Student: The target is a Roadblock/LAMTOR2 domain-containing protein from the Asgard group: MEDIETILSDFSQSTGVNTIVVASRSGIPIETFAPDDSEDLKEALSAAASGIIHISEYVSDLLQFKGVRDIQINVPGDKHIVAVSAGQNALVMAVLEGEAYVSQAITLVFIAQKIERILAKKPELLPPGDKYIPDYDEDFDENLIIPDIPED

The starting minibinder, 71 residues long, is: NRILRMAKDQVKFVKVLKKVAVIEKLSLKAMKNKMSEEEIKETWKELKEEMREEVRELYEELVEEFEEAEQ

Predicted complex (target, then binder):
């Protein structure tokens, strides 16, 4: 069975992409492929991917849509930062380049699906904190200690 | 009241960011210190109460700030 490290390295070899992060939803790195990037940057990107996805889900909820499939940040220099959910427990984020970025993003979605299946079979790859803290916590998420706002 | 609604909406947004950051820190701590399931859950309970207090304080500060700006 193919492991996550091999999936990322194969994607990098076929596309030239040199920055790929697989993180838990809480932003803890599960696996990274970024040979030119520092360990501190890989960790920061994992945390950033988590923040980006959660904020995007908040926006989607405000607009009454059902979740977020992917997020794209287009920056100068023909680069595209793409984040995709890998099931309910993980995220994949990569820096894509050039005119081929659309096909690369589609491939990244398939990679995220593979990673989702691997994590379903090997839940020990997820951090222990993520395992015992629910993504939604009614006691915290619905209870806001703020006075009710008058409707008038 | 518009000011109260604006403050409440901004605080809800900040609460999302705070929750994500706190869960990440707890997850890292749990991994490094090999915390048990019970320790993680108990720590999360403590952090939730702490976050609620910080969120309430932010709300009160925003209301004061917005009221001053309207004057």
């Amino acid at each position: 069975m193919e492991d996550i490290e091999t999936i990322l390295s194969d994607f990098s070899q076929s596309t030239g992409v040199n920055t790929i992060v697989v993180a838990s939803r809480s932003g803890i790195p599960i696996e990274t492929f970024a040979p030119d990037d520092s360990e501190d940057l890989k960790e920061a990107l994992s945390a950033a991917a988590s923040g980006i996805i959660h904020i995007s889900e908040y926006v989607s909820d405000l607009l009454q849509f059902k979740g977020v499939r992917d997020i794209q940040i287009n920056v100068p220099g023909d680069k595209h930062i793409v984040a995709v959910s890998a099931g309910q427990n993980a995220l994949v984020m990569a820096v894509l380049e050039g005119e081929a970025y659309v096909s690369q993003a589609i491939t990244l979605v398939f990679i995220a699906q593979k990673i989702e299946r691997i994590l379903a079979k090997k839940p020990e790859l997820l951090p222990p904190g993520d395992k015992y803290i629910p993504d939604y916590d009614e006691d915290f998420d619905e209870n806001l200690i703020i006075p009710d706002i008058p409707e008038d | 009241n518009r000011i109260l609604r604006m403050a409440k909406d901004q605080v809800k947004f900040v609460k999302v960011l705070k929750k994500v950051a706190v869960i990440e820190k707890l997850s890292l701590k749990a991994m490094k210190n090999k915390m048990s399931e019970e320790e993680i859950k108990e720590t999360w309970k403590e952090l939730k109460e702490e976050m609620r207090e910080e969120v309430r304080e932010l709300y009160e500060e925003l209301v004061e700030e917005f009221e001053e700006a309207e004057q």

Where do they meet?

Tutor: The binder's first helix lies against the target's S26 to I28 loop and a helix bearing H54, I55 and Y58. Both binder helices also meet the target's tail, from about P128 onward, where hydrophobic and acidic residues mingle. All structures and outcomes here are computed predictions, with no binding measurements behind them.

Student: Binder E24 rests against target A47. Is E24->R an improvement or a regression over the start, our initial reference?

Tutor: A predicted improvement, so this candidate becomes the reference. Arginine hydrogen-bonds to the backbone of target S26 and lies along S26, G27 and I28. Its reach and hydrogen-bond donors probably suit this loop.

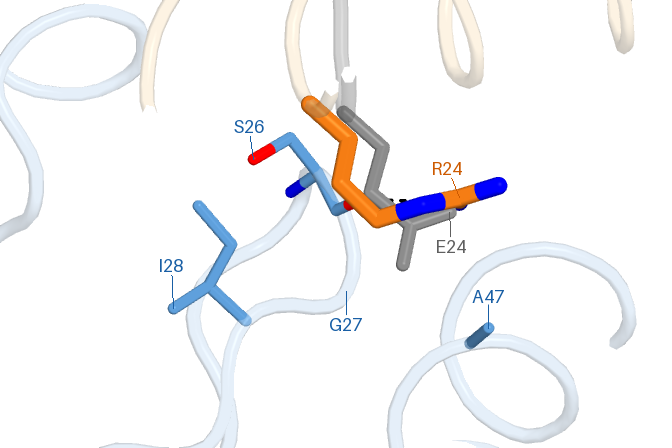
E24->R, with the old side chain gray, the new one orange, and target S26, G27, I28 and A47 blue. Here and below, any dashes link polar atoms that lie close in one sampled model; the description keeps to bonds found in a majority of the models.

Student: Binder K48 touches target F140 and forms salt bridges with D137 and D139. Is K48->I a gain, a loss or neutral?

Tutor: A loss in predicted binding. Isoleucine meets target Y136 and F140, but hydrophobic contact apparently cannot make up for the missing salt bridges.

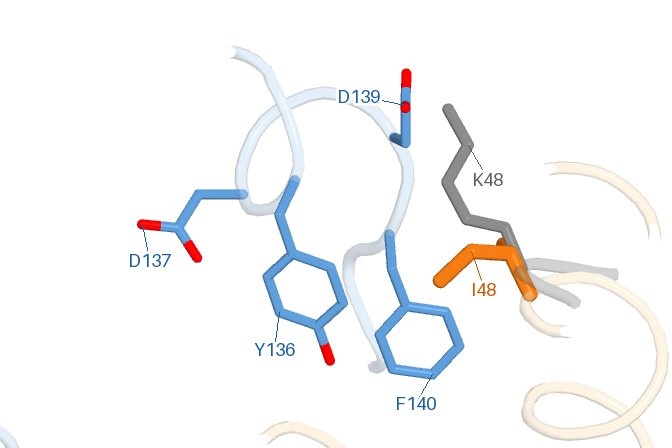
K48->I beside target Y136, D137, D139 and F140.

Student: Binder W44 contacts target I133 and hydrogen-bonds to D137. Does W44->F leave the target bound more firmly?

Tutor: No, about as firmly in the model, so W44 stays. Phenylalanine settles against target Y132 and Y136, and this aromatic packing may offset the lost hydrogen bond.

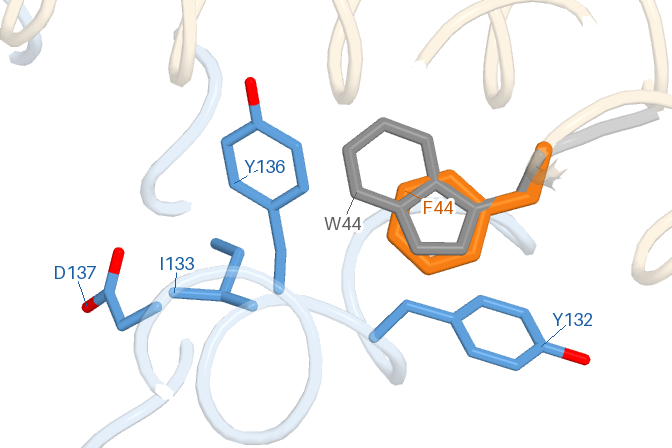
W44->F beside target Y132, I133, Y136 and D137.

Student: Binder I23 touches target S26, G129 and I133, while W44 has the contacts just described. Does combining I23->K with W44->R gain or lose affinity?

Tutor: It loses predicted affinity. Both new residues touch target I133 and form salt bridges, the lysine with target D135 and the arginine with D137 and D139. Charge may be a poor substitute for hydrophobic bulk here, though neither replacement can be blamed alone.

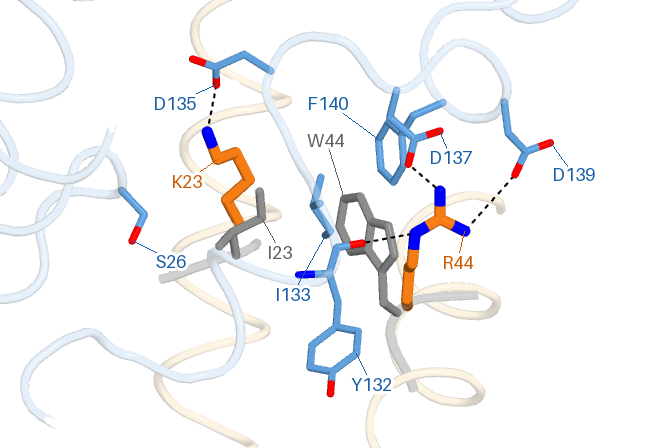
I23->K and W44->R among target S26, I133, D135, D137 and D139.

Student: Binder K19 touches target F140, pairs with D141 and hydrogen-bonds to the D135 backbone. Does K19->R reduce the binder's hold?

Tutor: No, the modelled hold is essentially unaffected, and K19 stays. Arginine preserves those interactions and adds a hydrogen bond to the backbone of target P134. Either positive side chain seems adequate.

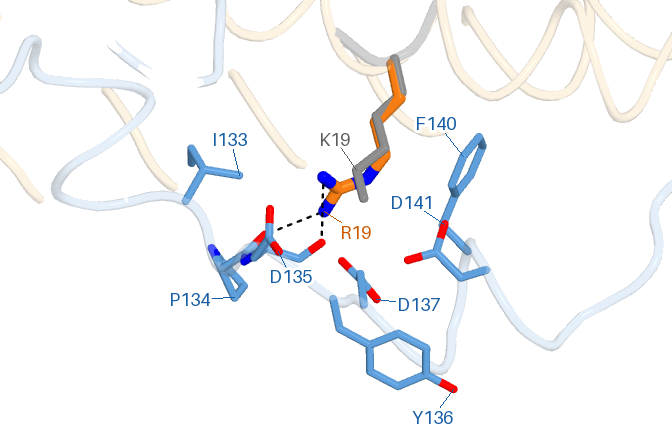
K19->R beside target P134, D135, F140 and D141.

Student: Binder V20 sits against target S26 and H54, while binder K29 has no consistent partner. With V20->P and K29->L, does the binder attach better?

Tutor: No, it is predicted to attach far less well, and its placement is too uncertain to describe contacts. Proline may disrupt the first helix, but this pair alone cannot separate the two effects.

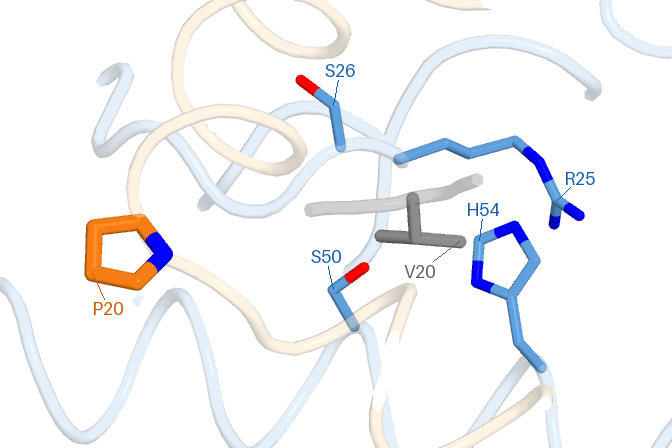
V20->P laid onto the earlier design's pose, near target R25, S26, S50 and H54.

Student: Binder N1 touches target I149 and hydrogen-bonds to D152 and the P150 backbone. Is N1->E an improvement or a regression?

Tutor: Neither; it is computed to perform on par, so N1 stays. Glutamate makes no lasting contact, suggesting that this terminal position contributes little.

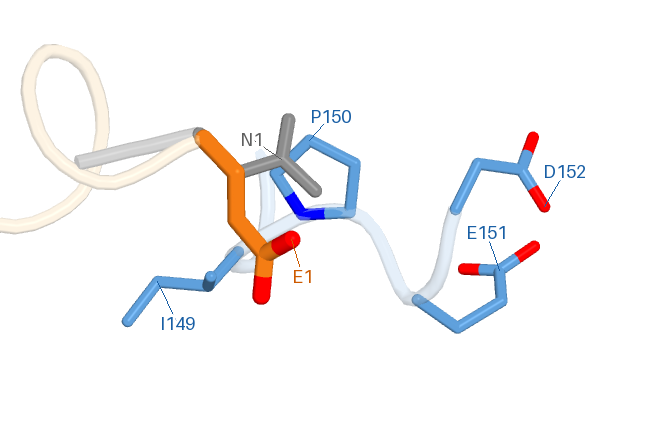
N1->E near target I149, P150, E151 and D152.

Student: Return to binder V20, against target S26 and H54. Is V20->P alone a gain, a loss or neutral?

Tutor: A large predicted loss, again with no reliable placement, so proline suffices without the change at binder K29. It lacks the backbone hydrogen that helical bonding needs and probably distorts the helix within the interface.

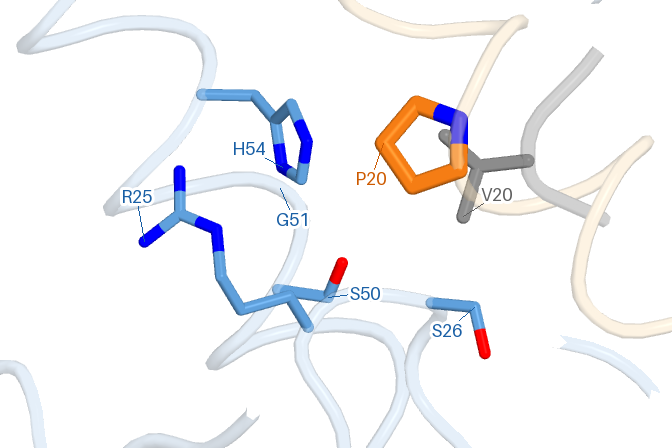
V20->P near target R25, S26, S50, G51 and H54.

Student: Binder K8 leans on target I149. Does K8->R leave the target bound more firmly?

Tutor: Yes, more firmly by prediction, and this candidate becomes the reference. Arginine touches both I146 and I149 of the target. Its longer side chain and broad tip plausibly cover more of the tail, with no new salt bridge involved.

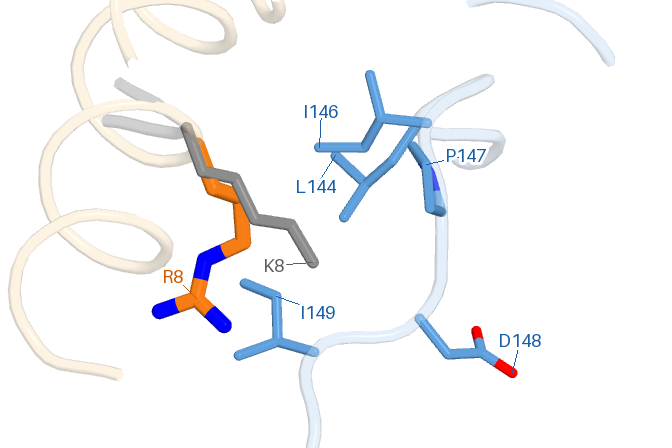
K8->R beside target L144, I146, P147, D148 and I149.

Student: Binder V55 has no regular contact with the target. Does V55->L gain or lose affinity?

Tutor: Neither is expected, and V55 stays. Leucine only grazes target F140, probably too lightly to matter.

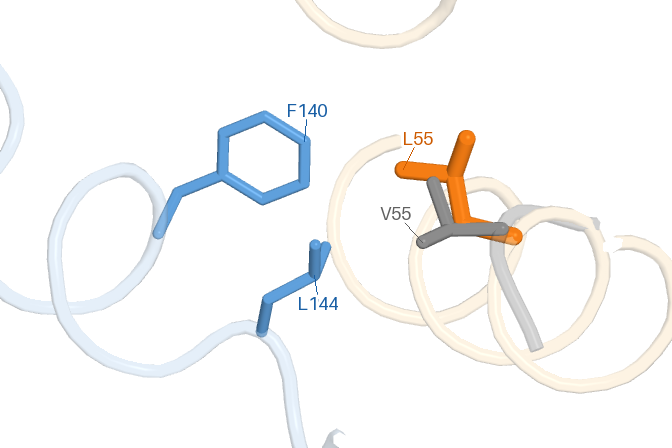
V55->L near target F140 and L144.

Student: In the reference, binder R5 touches target I149 and forms a salt bridge with D152. Does R5->N reduce the hold?

Tutor: Yes, the predicted hold is reduced. Asparagine still meets target I149, but it is short and neutral, and losing the salt bridge is the likely cost.

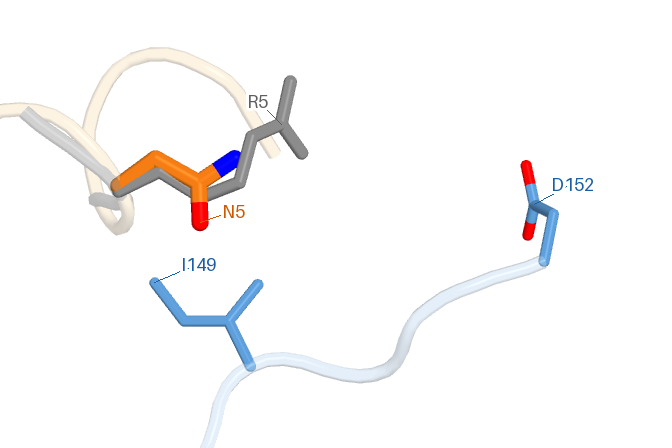
R5->N beside target I149 and D152.

Student: Binder R5 therefore keeps those partners, and binder Y59 lies on target I146 and P147. After R5->K with Y59->R, does the binder attach better?

Tutor: No, less well in the model. The lysine finds no stable partner, the arginine merely brushes target I149, and binder K19 loses its salt bridge to target D141. Reduced contact with the tail probably matters, though each replacement's share is unknown.

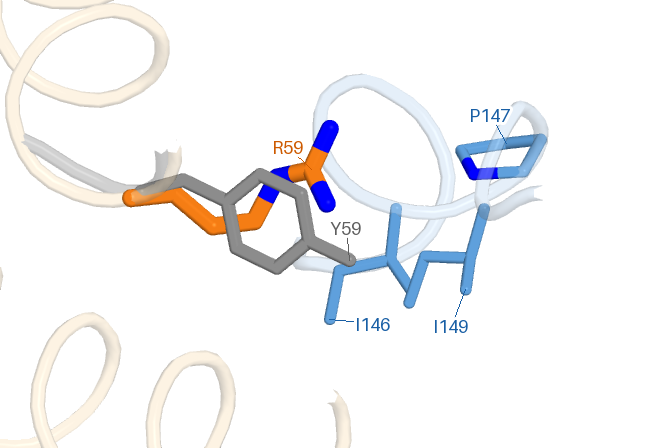
Y59->R near target I146, P147 and I149.

Student: Binder F13 contacts target I55 and Y58. Binder R52 pairs with target D139 and touches F140 and I145. Is F13->V with R52->K an improvement or a regression?

Tutor: A predicted improvement, and both replacements enter the reference. Valine only skims target I55 and Y58, while lysine keeps the arginine's partners. Binder W44 gains packing against target D137, and binder E49 ends up near the like-charged target D139. These contacts do not readily explain the gain, and neither replacement can take sole credit.

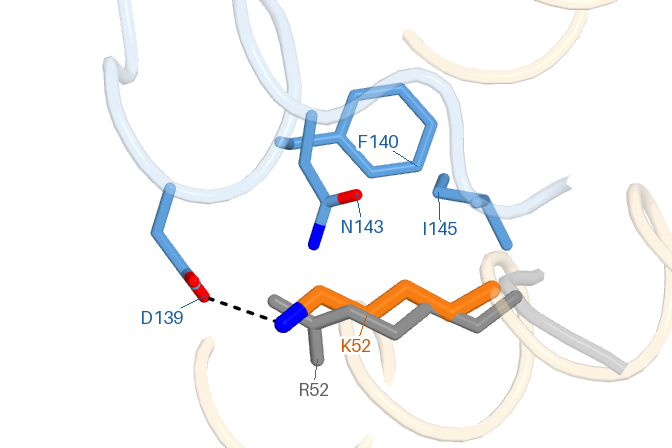
R52->K beside target D139, F140, N143 and I145.

Student: Binder S27 hydrogen-bonds to the backbone of target G129, and binder E49 sits near target D139. Is S27->R with E49->D a gain, a loss or neutral?

Tutor: A large loss in computed binding. Arginine makes new contacts, including a salt bridge with target D130 and hydrogen bonds to S26 and the I133 backbone, while aspartate has no steady partner. However, binder V20 and I23 lose contact with target S26, and binder I23 also leaves target G129. The bulky arginine may displace its neighbours, although its effect is not isolated.

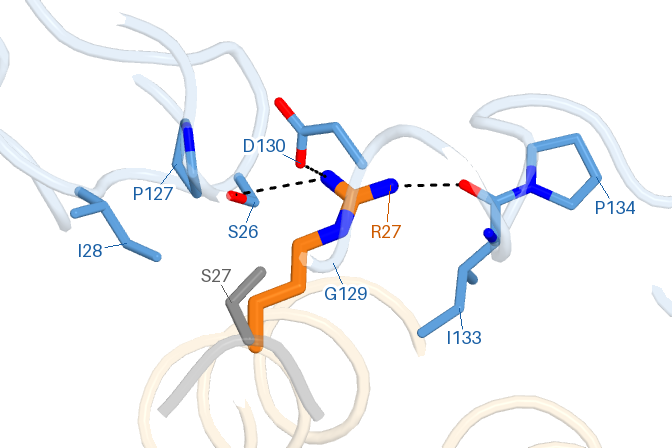
S27->R among target S26, I28, G129, D130 and I133.

Student: Binder R24 touches target S26 and I28 and hydrogen-bonds to the S26 backbone. Does R24->T leave the target bound more firmly?

Tutor: No, far less firmly by prediction, with no dependable bound arrangement. Threonine is probably too short to reach the loop. It also favours helices less than arginine or the original glutamate, which may add to the cost.

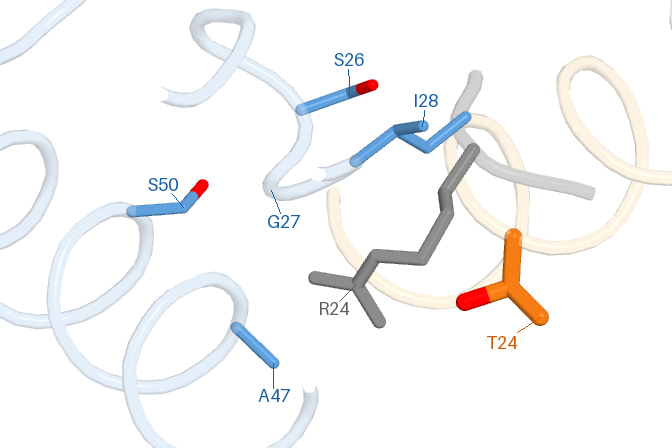
R24->T laid onto the earlier design's pose, near target S26, G27, I28, A47 and S50.

Student: Binder E37 rests on target Y132. Does E37->D gain or lose affinity?

Tutor: It loses predicted affinity. Aspartate still touches target Y132 and adds a hydrogen bond to it, but binder I40 and K48 lose packing against target I133 and D137, respectively. The shorter side chain may shift how the second helix sits.

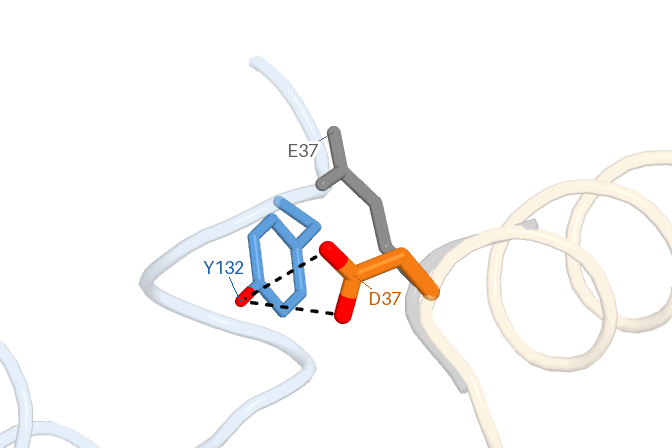
E37->D beside target Y132.

Student: Which candidate is best overall?

Tutor: The one carrying K8->R, F13->V, E24->R and R52->K, which is predicted to bind far better than the start and has a confidently modelled interface. Its sequence is: NRILRMARDQVKVVKVLKKVAVIRKLSLKAMKNKMSEEEIKETWKELKEEMKEEVRELYEELVEEFEEAEQ

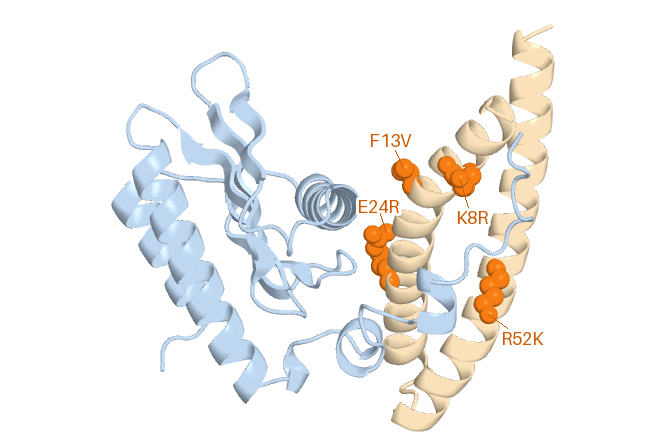
The whole final complex, with the target pale blue, the binder pale orange and the side chains that differ from the start as orange spheres.

Student: What does this target want from a binder?

Tutor: The predictions favour arginine at binder position 24, reaching the target's S26 loop, and at 8, spanning target I146 and I149. They also favour keeping binder R5, although its salt bridge is absent from the final model. Facing the target's acidic D137, D139 and D141, they favour positive side chains: lysine at binder 48, and lysine or arginine at 19 and 52.

Packing appears to matter alongside charge. Either tryptophan or phenylalanine serves at binder 44, and glutamate is preferred to aspartate at 37. Binder I23, Y59 and a small residue at 27 look worth keeping, while a large ring at 13 seems dispensable, though that evidence comes only from paired replacements.

The predictions argue against proline at binder 20, threonine at 24, and trading established packing for extra salt bridges or hydrogen bonds. A new contact has to be weighed against what its neighbours lose.